# Designing a minibinder for a Streptomyces secreted protein

The target is a secreted protein or lipoprotein from Streptomyces, possibly a single domain of it: MDPTERAKTDAIGVYNAYWQQMQLAYAKASTDGTDIRKYAVSPVLNGVEDEMKNLRSAHRIVVGQVGVGNPTVTSIALNQKVPSASISSCLDIGHWDMVDQATKKKVALPPERRTKYVTLATVERWPDGWKVIKDDPQDRPC

The starting design is a 64-residue minibinder: MKSFEELKKIFEEVLKEMGKSNYSEEKLKKFVEFYKKNGPDVDPEKYAKIFNSPFFIALSKKDR

Backbone model:
Amino acid sequence: MDPTERAKTDAIGVYNAYWQQMQLAYAKASTDGTDIRKYAVSPVLNGVEDEMKNLRSAHRIVVGQVGVGNPTVTSIALNQKVPSASISSCLDIGHWDMVDQATKKKVALPPERRTKYVTLATVERWPDGWKVIKDDPQDRPC
Amino acid sequence: MKSFEELKKIFEEVLKEMGKSNYSEEKLKKFVEFYKKNGPDVDPEKYAKIFNSPFFIALSKKDR
Repeated sequence: MDPTERAKTDAIGVYNAYWQQMQLAYAKASTDGTDIRKYAVSPVLNGVEDEMKNLRSAHRIVVGQVGVGNPTVTSIALNQKVPSASISSCLDIGHWDMVDQATKKKVALPPERRTKYVTLATVERWPDGWKVIKDDPQDRPC
Repeated sequence: MKSFEELKKIFEEVLKEMGKSNYSEEKLKKFVEFYKKNGPDVDPEKYAKIFNSPFFIALSKKDR
């Protein structure tokens, strides 16, 4: 496998791991005890922390599974001071349900929400591995 | 409970703070009605932030 293809594989692996940590964080409305900081840095990490605060104050958690569909590196720039890549995926949150934290009862979700959509992530290669720095939902179904 | 117009104003202000302006009046009205029915135990500012995060894209686009 040539170095560019290896880099793409590693970047996708980190993006998948980031979403595994996102699922764990949402399930307890906290990043405490997760490995999300291994796979994400600010600004995306600040956004996740803010979302956890809002969920905690509303006494909500989000449980279930998120589908990260066909993650694909759409661009990669290895010949720069901080190597970077863009990853396109079809995110499916249709099996990700919000529940009351204490009772575990499902809360009704807005019917206008889109449950399956394109997202564009930006990742950077840091000395200790690739990091998700941005994950940007698109106004585009998949 | 706050009035429909008060809630609508609160939601519009939160969406503006989040940089989200690409939504229809119809979707905003439905979102306010949904909040009143299903979420009034949650502070409306927090509710709007939760349901316009990456977990939700309820008001992230206008109809064509």

The target site includes helical residues such as E51, N54, S57 and A58, strand residues such as R60, V62, W96, M98 and Y117, a loop from V107 to R114, and the region around P137 and D139. The binder meets it with its second and third helices and its loops. Every structure and verdict on binding here comes from prediction, not measurement.

Mutations always refer to the binder. Each variant is built on and compared with the current lead, initially the starting design.

## The binder's tail and third helix

Suppose E26K/A58V is introduced, where binder E26 has no steady contact and binder A58 grazes target P110 and E112. What happens to binding? It likely improves, and this variant becomes the current lead. K26 stays clear of the target, while V58 rests on target P110 and R113, and binder I57 gains a backbone hydrogen bond to target R114. Valine may fill space that alanine leaves empty, though the two mutations are not tested separately.

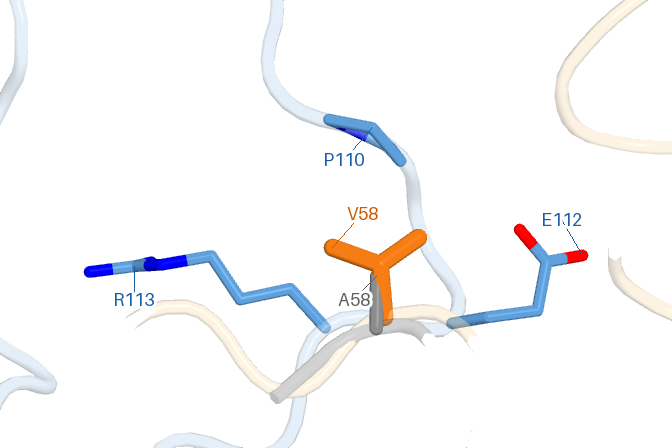
A58V beside target P110, E112 and R113, with the old side chain gray, the new one orange and target residues blue. Each close-up shows one of several predicted models, with close polar atoms joined by dashes; the description keeps to bonds found in a majority of the models.

Is D63N, at a tail position with no steady target contact, likely to be harmful? Yes, binding is predicted to weaken. N63 makes no contact either, but binder K62 loses its hydrogen bond to the backbone of target D139. Any effect of removing the charge seems indirect.

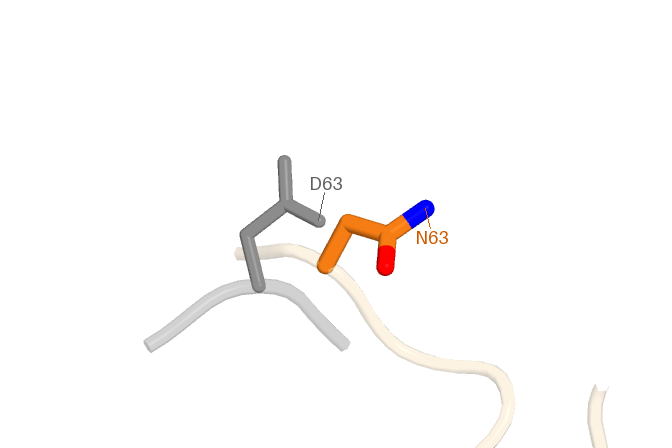
D63N, with no target residue close enough to draw.

Binder I57 lies against target R114 and Y117 and hydrogen-bonds to the R114 backbone. Tighter or looser binding after I57L? Looser, by prediction. Leucine keeps these contacts and adds target P137, but binder I50 leaves target A58 and M98. Moving the side chain's branch point may alter how the neighboring helix sits.

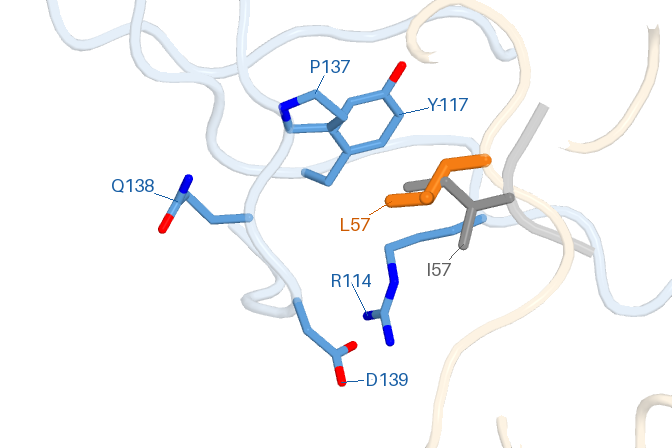
I57L with target R114, Y117 and P137 to D139.

Binder F51, in the third helix, sits on target M98, L109 and P110. Does F51D do anything to binding? Yes, it is predicted to weaken it greatly, and no reliable bound structure emerges. A small charged group is probably a poor substitute for an aromatic ring on this nonpolar patch.

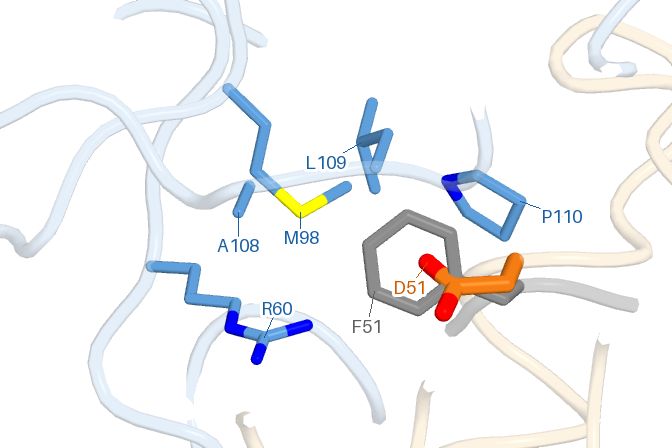
F51D with target R60, M98 and A108 to P110.

Binder K62 and R64 hydrogen-bond to the backbones of target D139 and R113, respectively. What would K62R/R64A do? Binding would probably weaken. R62 preserves the lysine's contacts, whereas A64 has no steady partner. The missing bond to target R113 is a plausible cause, though neither mutation is isolated.

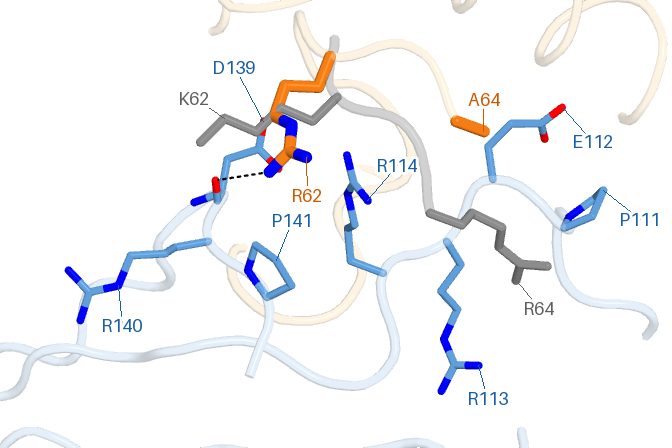
K62R/R64A with target P111 to R114 and D139 to P141.

Is F56Y likely to hurt, given that binder F56 rests on target M98? Yes, it is expected to. Y56 makes no steady contact, binder F51 also loses target M98, and binder F55 loses target W19 and M22. The added hydroxyl may be hard to accommodate in nonpolar surroundings.

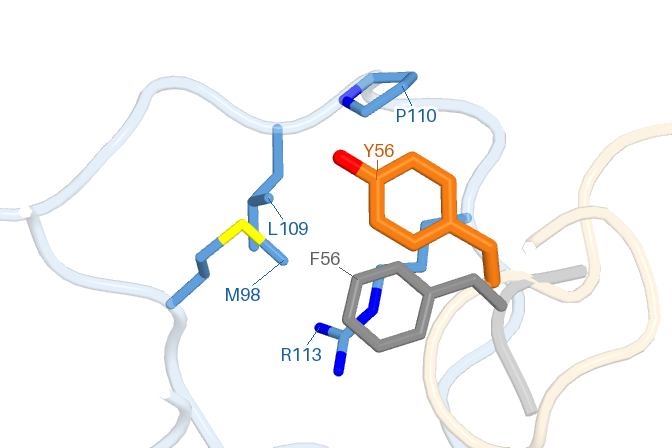
F56Y with target M98, L109, P110 and R113.

## Around the target's 107–114 loop

Binder V42 just reaches target A58 and R60, and binder R64 bonds to the target R113 backbone. Tighter or looser after V42F/R64L? Much looser in the prediction, with no dependable placement on the target. Leucine cannot make arginine's side-chain hydrogen bond, and phenylalanine may crowd position 42; either could be responsible.

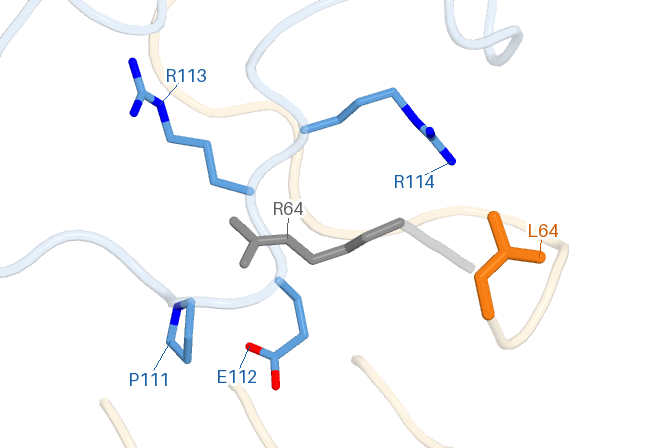
R64L near target P111 to R114, with the variant laid onto the earlier design's pose.

Binder F34, in the second helix, covers target A108, L109, P110 and P111. Does F34G change binding at all? Yes, predicted binding weakens. G34 has no steady contact with that loop. Glycine removes the ring's nonpolar surface and may also make the helix less stable.

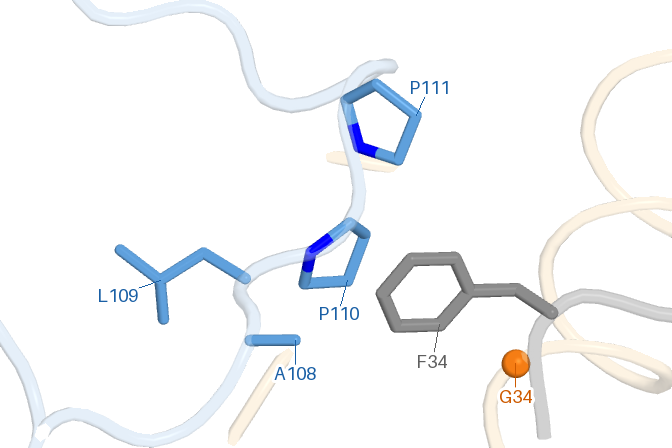
F34G with target A108 to P111.

Suppose F34V/S60I replaces that same ring along with binder S60, which hydrogen-bonds to target R114 and D139. What follows? Binding would probably weaken sharply. The binder shifts, V34 reaches only target P110, and I60 has no steady contact. Reduced coverage of the loop and the lost serine bonds could both contribute.

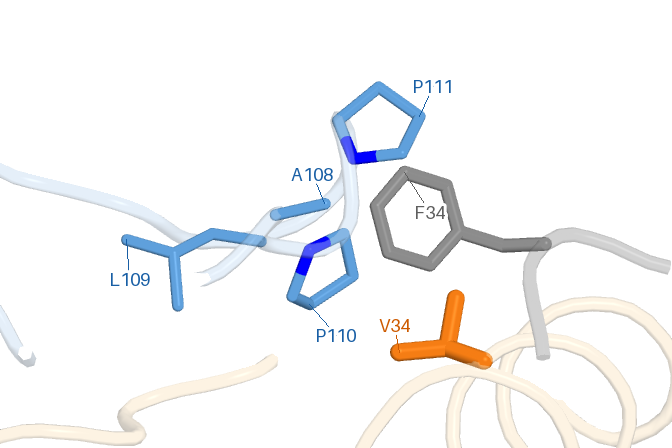
F34V with target A108 to P111.

Binder N38 contacts target A108, and binder V58 contacts target P110 and R113. Is N38M/V58K likely to be harmful? Yes, severely so in the model. The binder repositions: M38 only skims target A108, K58 lies on target P137, and binder F51 leaves target M98 and L109. Lysine may be unwelcome beside the positive target R113, but its share of the loss is unknown.

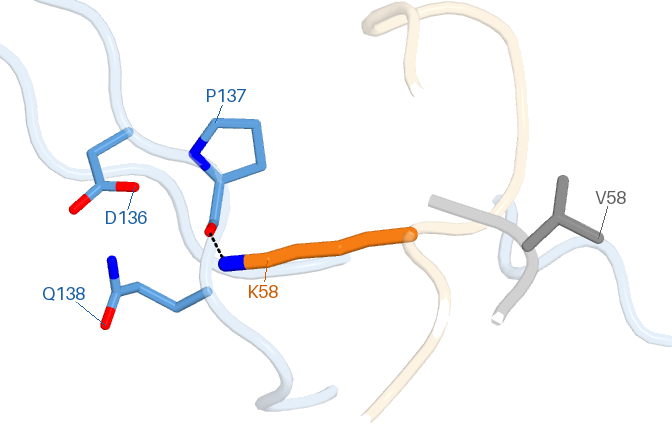
V58K near target D136, P137 and Q138, with the old binder laid onto the new pose.

## Target E51, S57 and D139

Binder S53 hydrogen-bonds to target E51, while binder K61 brushes target D139. Tighter or looser after S53A/K61M? Far looser, the prediction suggests, and the bound arrangement becomes uncertain. Both mutations remove polar groups near acidic target residues. Losing the serine hydroxyl could matter, but there are no trustworthy new contacts to judge by.

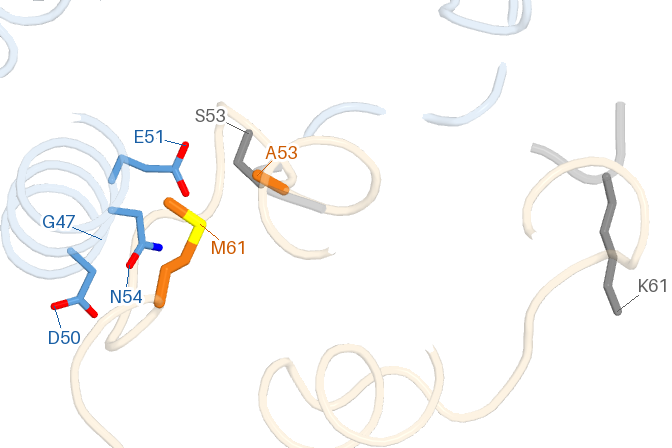
S53A/K61M, with target G47, D50, E51 and N54 drawn and the variant laid onto the earlier design's pose.

Does K61E, reversing the charge of that lysine at the edge of target D139, do anything to binding? Yes, it is predicted to strengthen it, and the variant becomes the current lead. E61 settles against target D139 with a hydrogen bond involving backbone, despite their like charges. Binder F56 gains target W96, D97 and L109. A better-seated tail may outweigh the repulsion; charge alone does not explain the result.

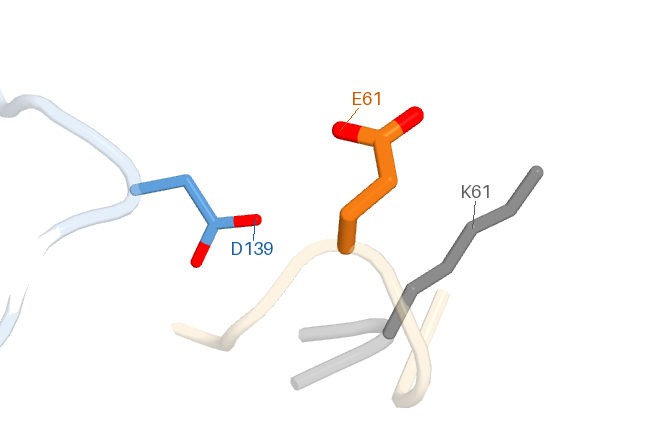
K61E beside target D139.

Binder K46 contacts target S57 and A58 and bonds to the S57 backbone; binder I50 lies on target A58 and M98. What would K46Q/I50M do? Binding would likely fall steeply. Q46 still bonds to target S57 and M50 still meets target M98, but both lose target A58. The binder shifts, breaking the salt bridge from its D41 to target R60. The original pair may help hold the third helix in place.

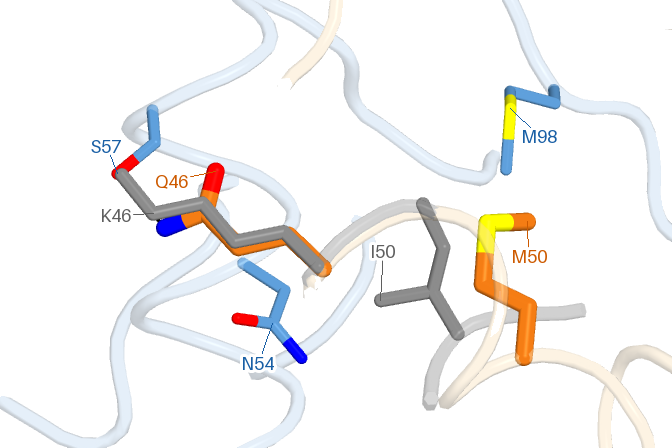
K46Q/I50M with target N54, S57 and M98, the old binder laid onto the new pose.

Is F34M/K46A likely to be harmful, with binder F34 now on target A108 and P110 and binder K46 bonded to target S57? Yes, a large loss is predicted. M34 retains only target P110. A46 still touches target S57 and A58 but cannot form the lysine's hydrogen bond. Each mutation gives something up, so the loss may be shared.

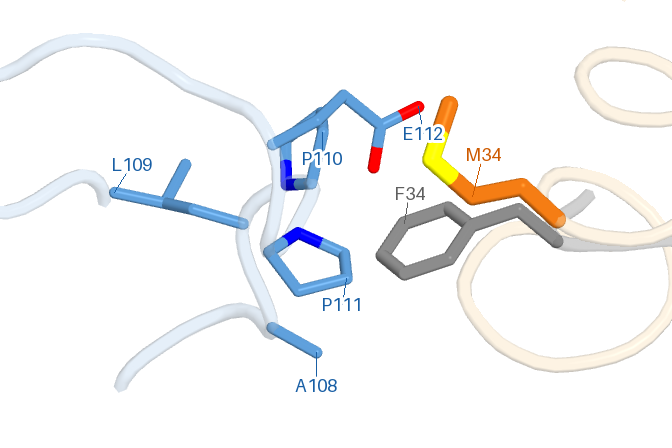
F34M with target A108 to E112.

Binder F34 rests on target A108 and P110, and binder E61 on target D139. Tighter or looser after F34Y/E61K? Much looser, as computed. Y34 spans target A108 to P111 and bonds to the L109 backbone, yet K61 hardly reaches target D139, and binder F56 loses target W96 and D97. Undoing the beneficial K61E probably accounts for some of the drop, leaving tyrosine's own effect unclear.

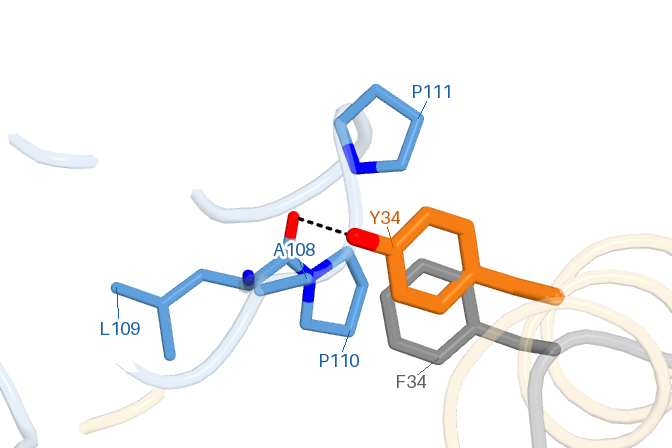
F34Y with target A108 to P111.

## The binder's 54–60 stretch

Binder L59 leans on target E112. Does L59F affect binding? Yes, it is expected to weaken it considerably. F59 finds no steady partner, and binder K46 loses its bond to target S57. The larger, rigid ring may not fit where leucine does, with consequences further along the interface.

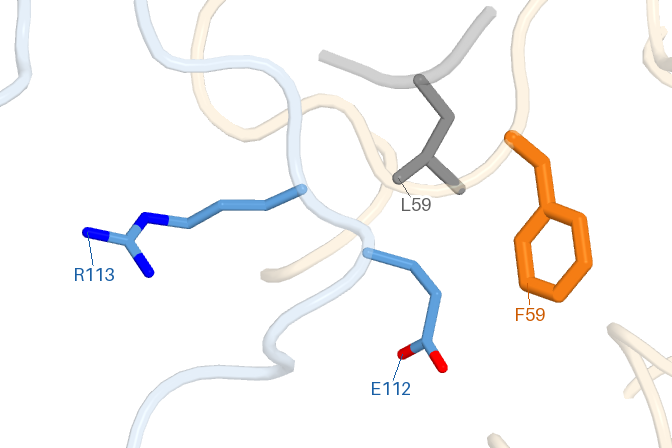
L59F with target E112 and R113.

In the current lead, binder I57 only lightly touches target P110 and R113, and binder S60 only lightly touches target R114 and D139. Suppose I57D/S60D is introduced. What happens? Binding probably weakens a great deal. D57 merely grazes target R113 and R114, D60 has no steady contact, and binder F56 leaves target D97 and M98. The aspartates form no salt bridges with the arginines and may disturb the loop that positions binder F56.

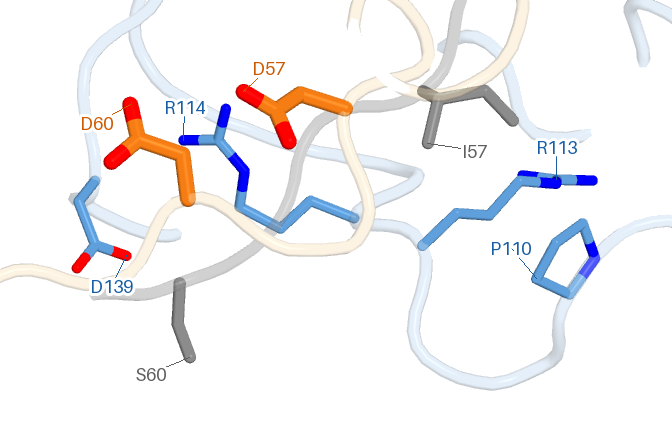
I57D/S60D with target P110, R113, R114 and D139.

Binder F56 nestles among target V62, W96, D97, M98, L109 and R113, while binder S60 skirts target R114 and D139. Is F56Q/S60Y likely to do harm? Yes, predicted binding is far weaker. Q56 has only a hydrogen bond to target R113, and Y60 lies against target D139. Vacating the largely nonpolar pocket is a likely cause, consistent with F56Y, although S60Y may contribute.

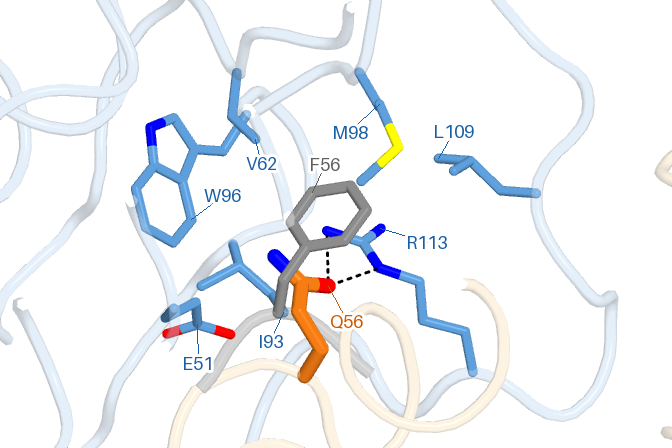
F56Q with target E51, V62, I93, W96, M98, L109 and R113.

Binder N22 has no steady target contact, and binder P54 rests on target E51. Tighter or looser after N22K/P54D? Tighter, by prediction, so this variant becomes the current lead. K22 stays off the target. D54 and binder F55 both gain hydrogen bonds to target E51 through their backbones, although D54 brings a like charge close. Replacing proline frees a backbone NH and relaxes the loop, which may explain the gain, but N22K cannot be ruled out.

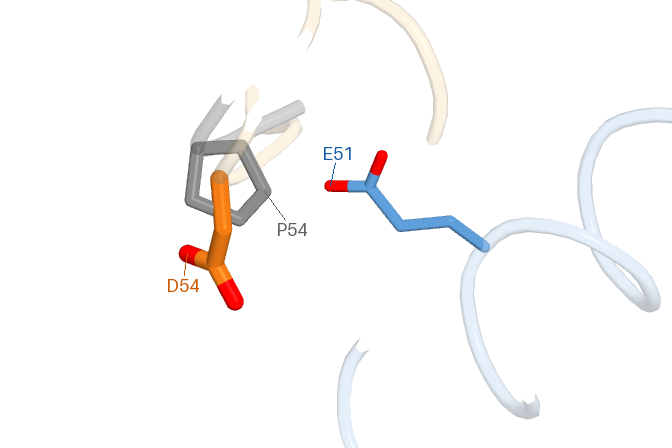
P54D beside target E51.

## What this target wants

The best design carries N22K/E26K/P54D/A58V/K61E and is predicted to bind far better than the start, with a confidently modelled interface: MKSFEELKKIFEEVLKEMGKSKYSEKKLKKFVEFYKKNGPDVDPEKYAKIFNSDFFIVLSEKDR

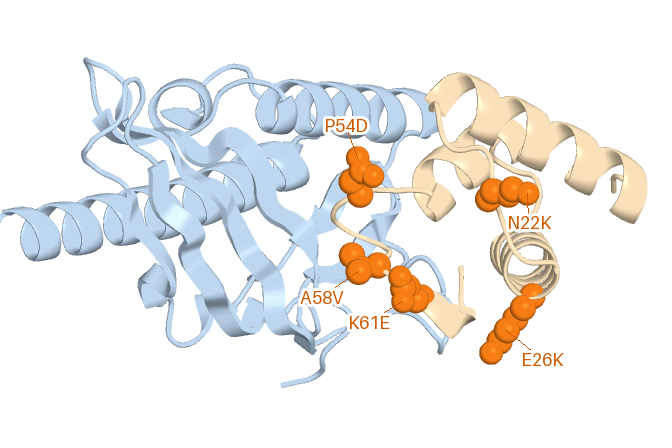
The final complex, with the target pale blue, the binder pale orange and side chains that differ from the start as orange spheres.

The predictions favor a nonpolar center. Binder F56 fills the pocket around target V62, W96, M98 and L109, binder I50 covers target M98, and binder F34 and F51 meet target P110. Binder F55, never varied, lies on target M22, V44 and V48. In the tail, they favor aliphatic side chains at I57, V58 and L59, with V58 ending up against target Y117 and P137.

Around that center, the models favor polar anchors: binder K46 bonded to target S57, binder D41 paired with target R60, and backbone hydrogen bonds from binder D54 and F55 to target E51 and from binder E61 to target D139. Acidic residues at binder positions 54 and 61 are accommodated despite their acidic neighbors, so local backbone geometry may matter more there than charge matching.

The single mutations argue against a charge at binder position 51, a hydroxyl on the ring at 56, glycine at 34, leucine at 57, an aromatic ring at 59 and asparagine at 63. Paired mutations suggest, less firmly, keeping binder K46, S53, S60 and R64. Above all, the predictions favor tail residues that leave the central phenylalanines well seated.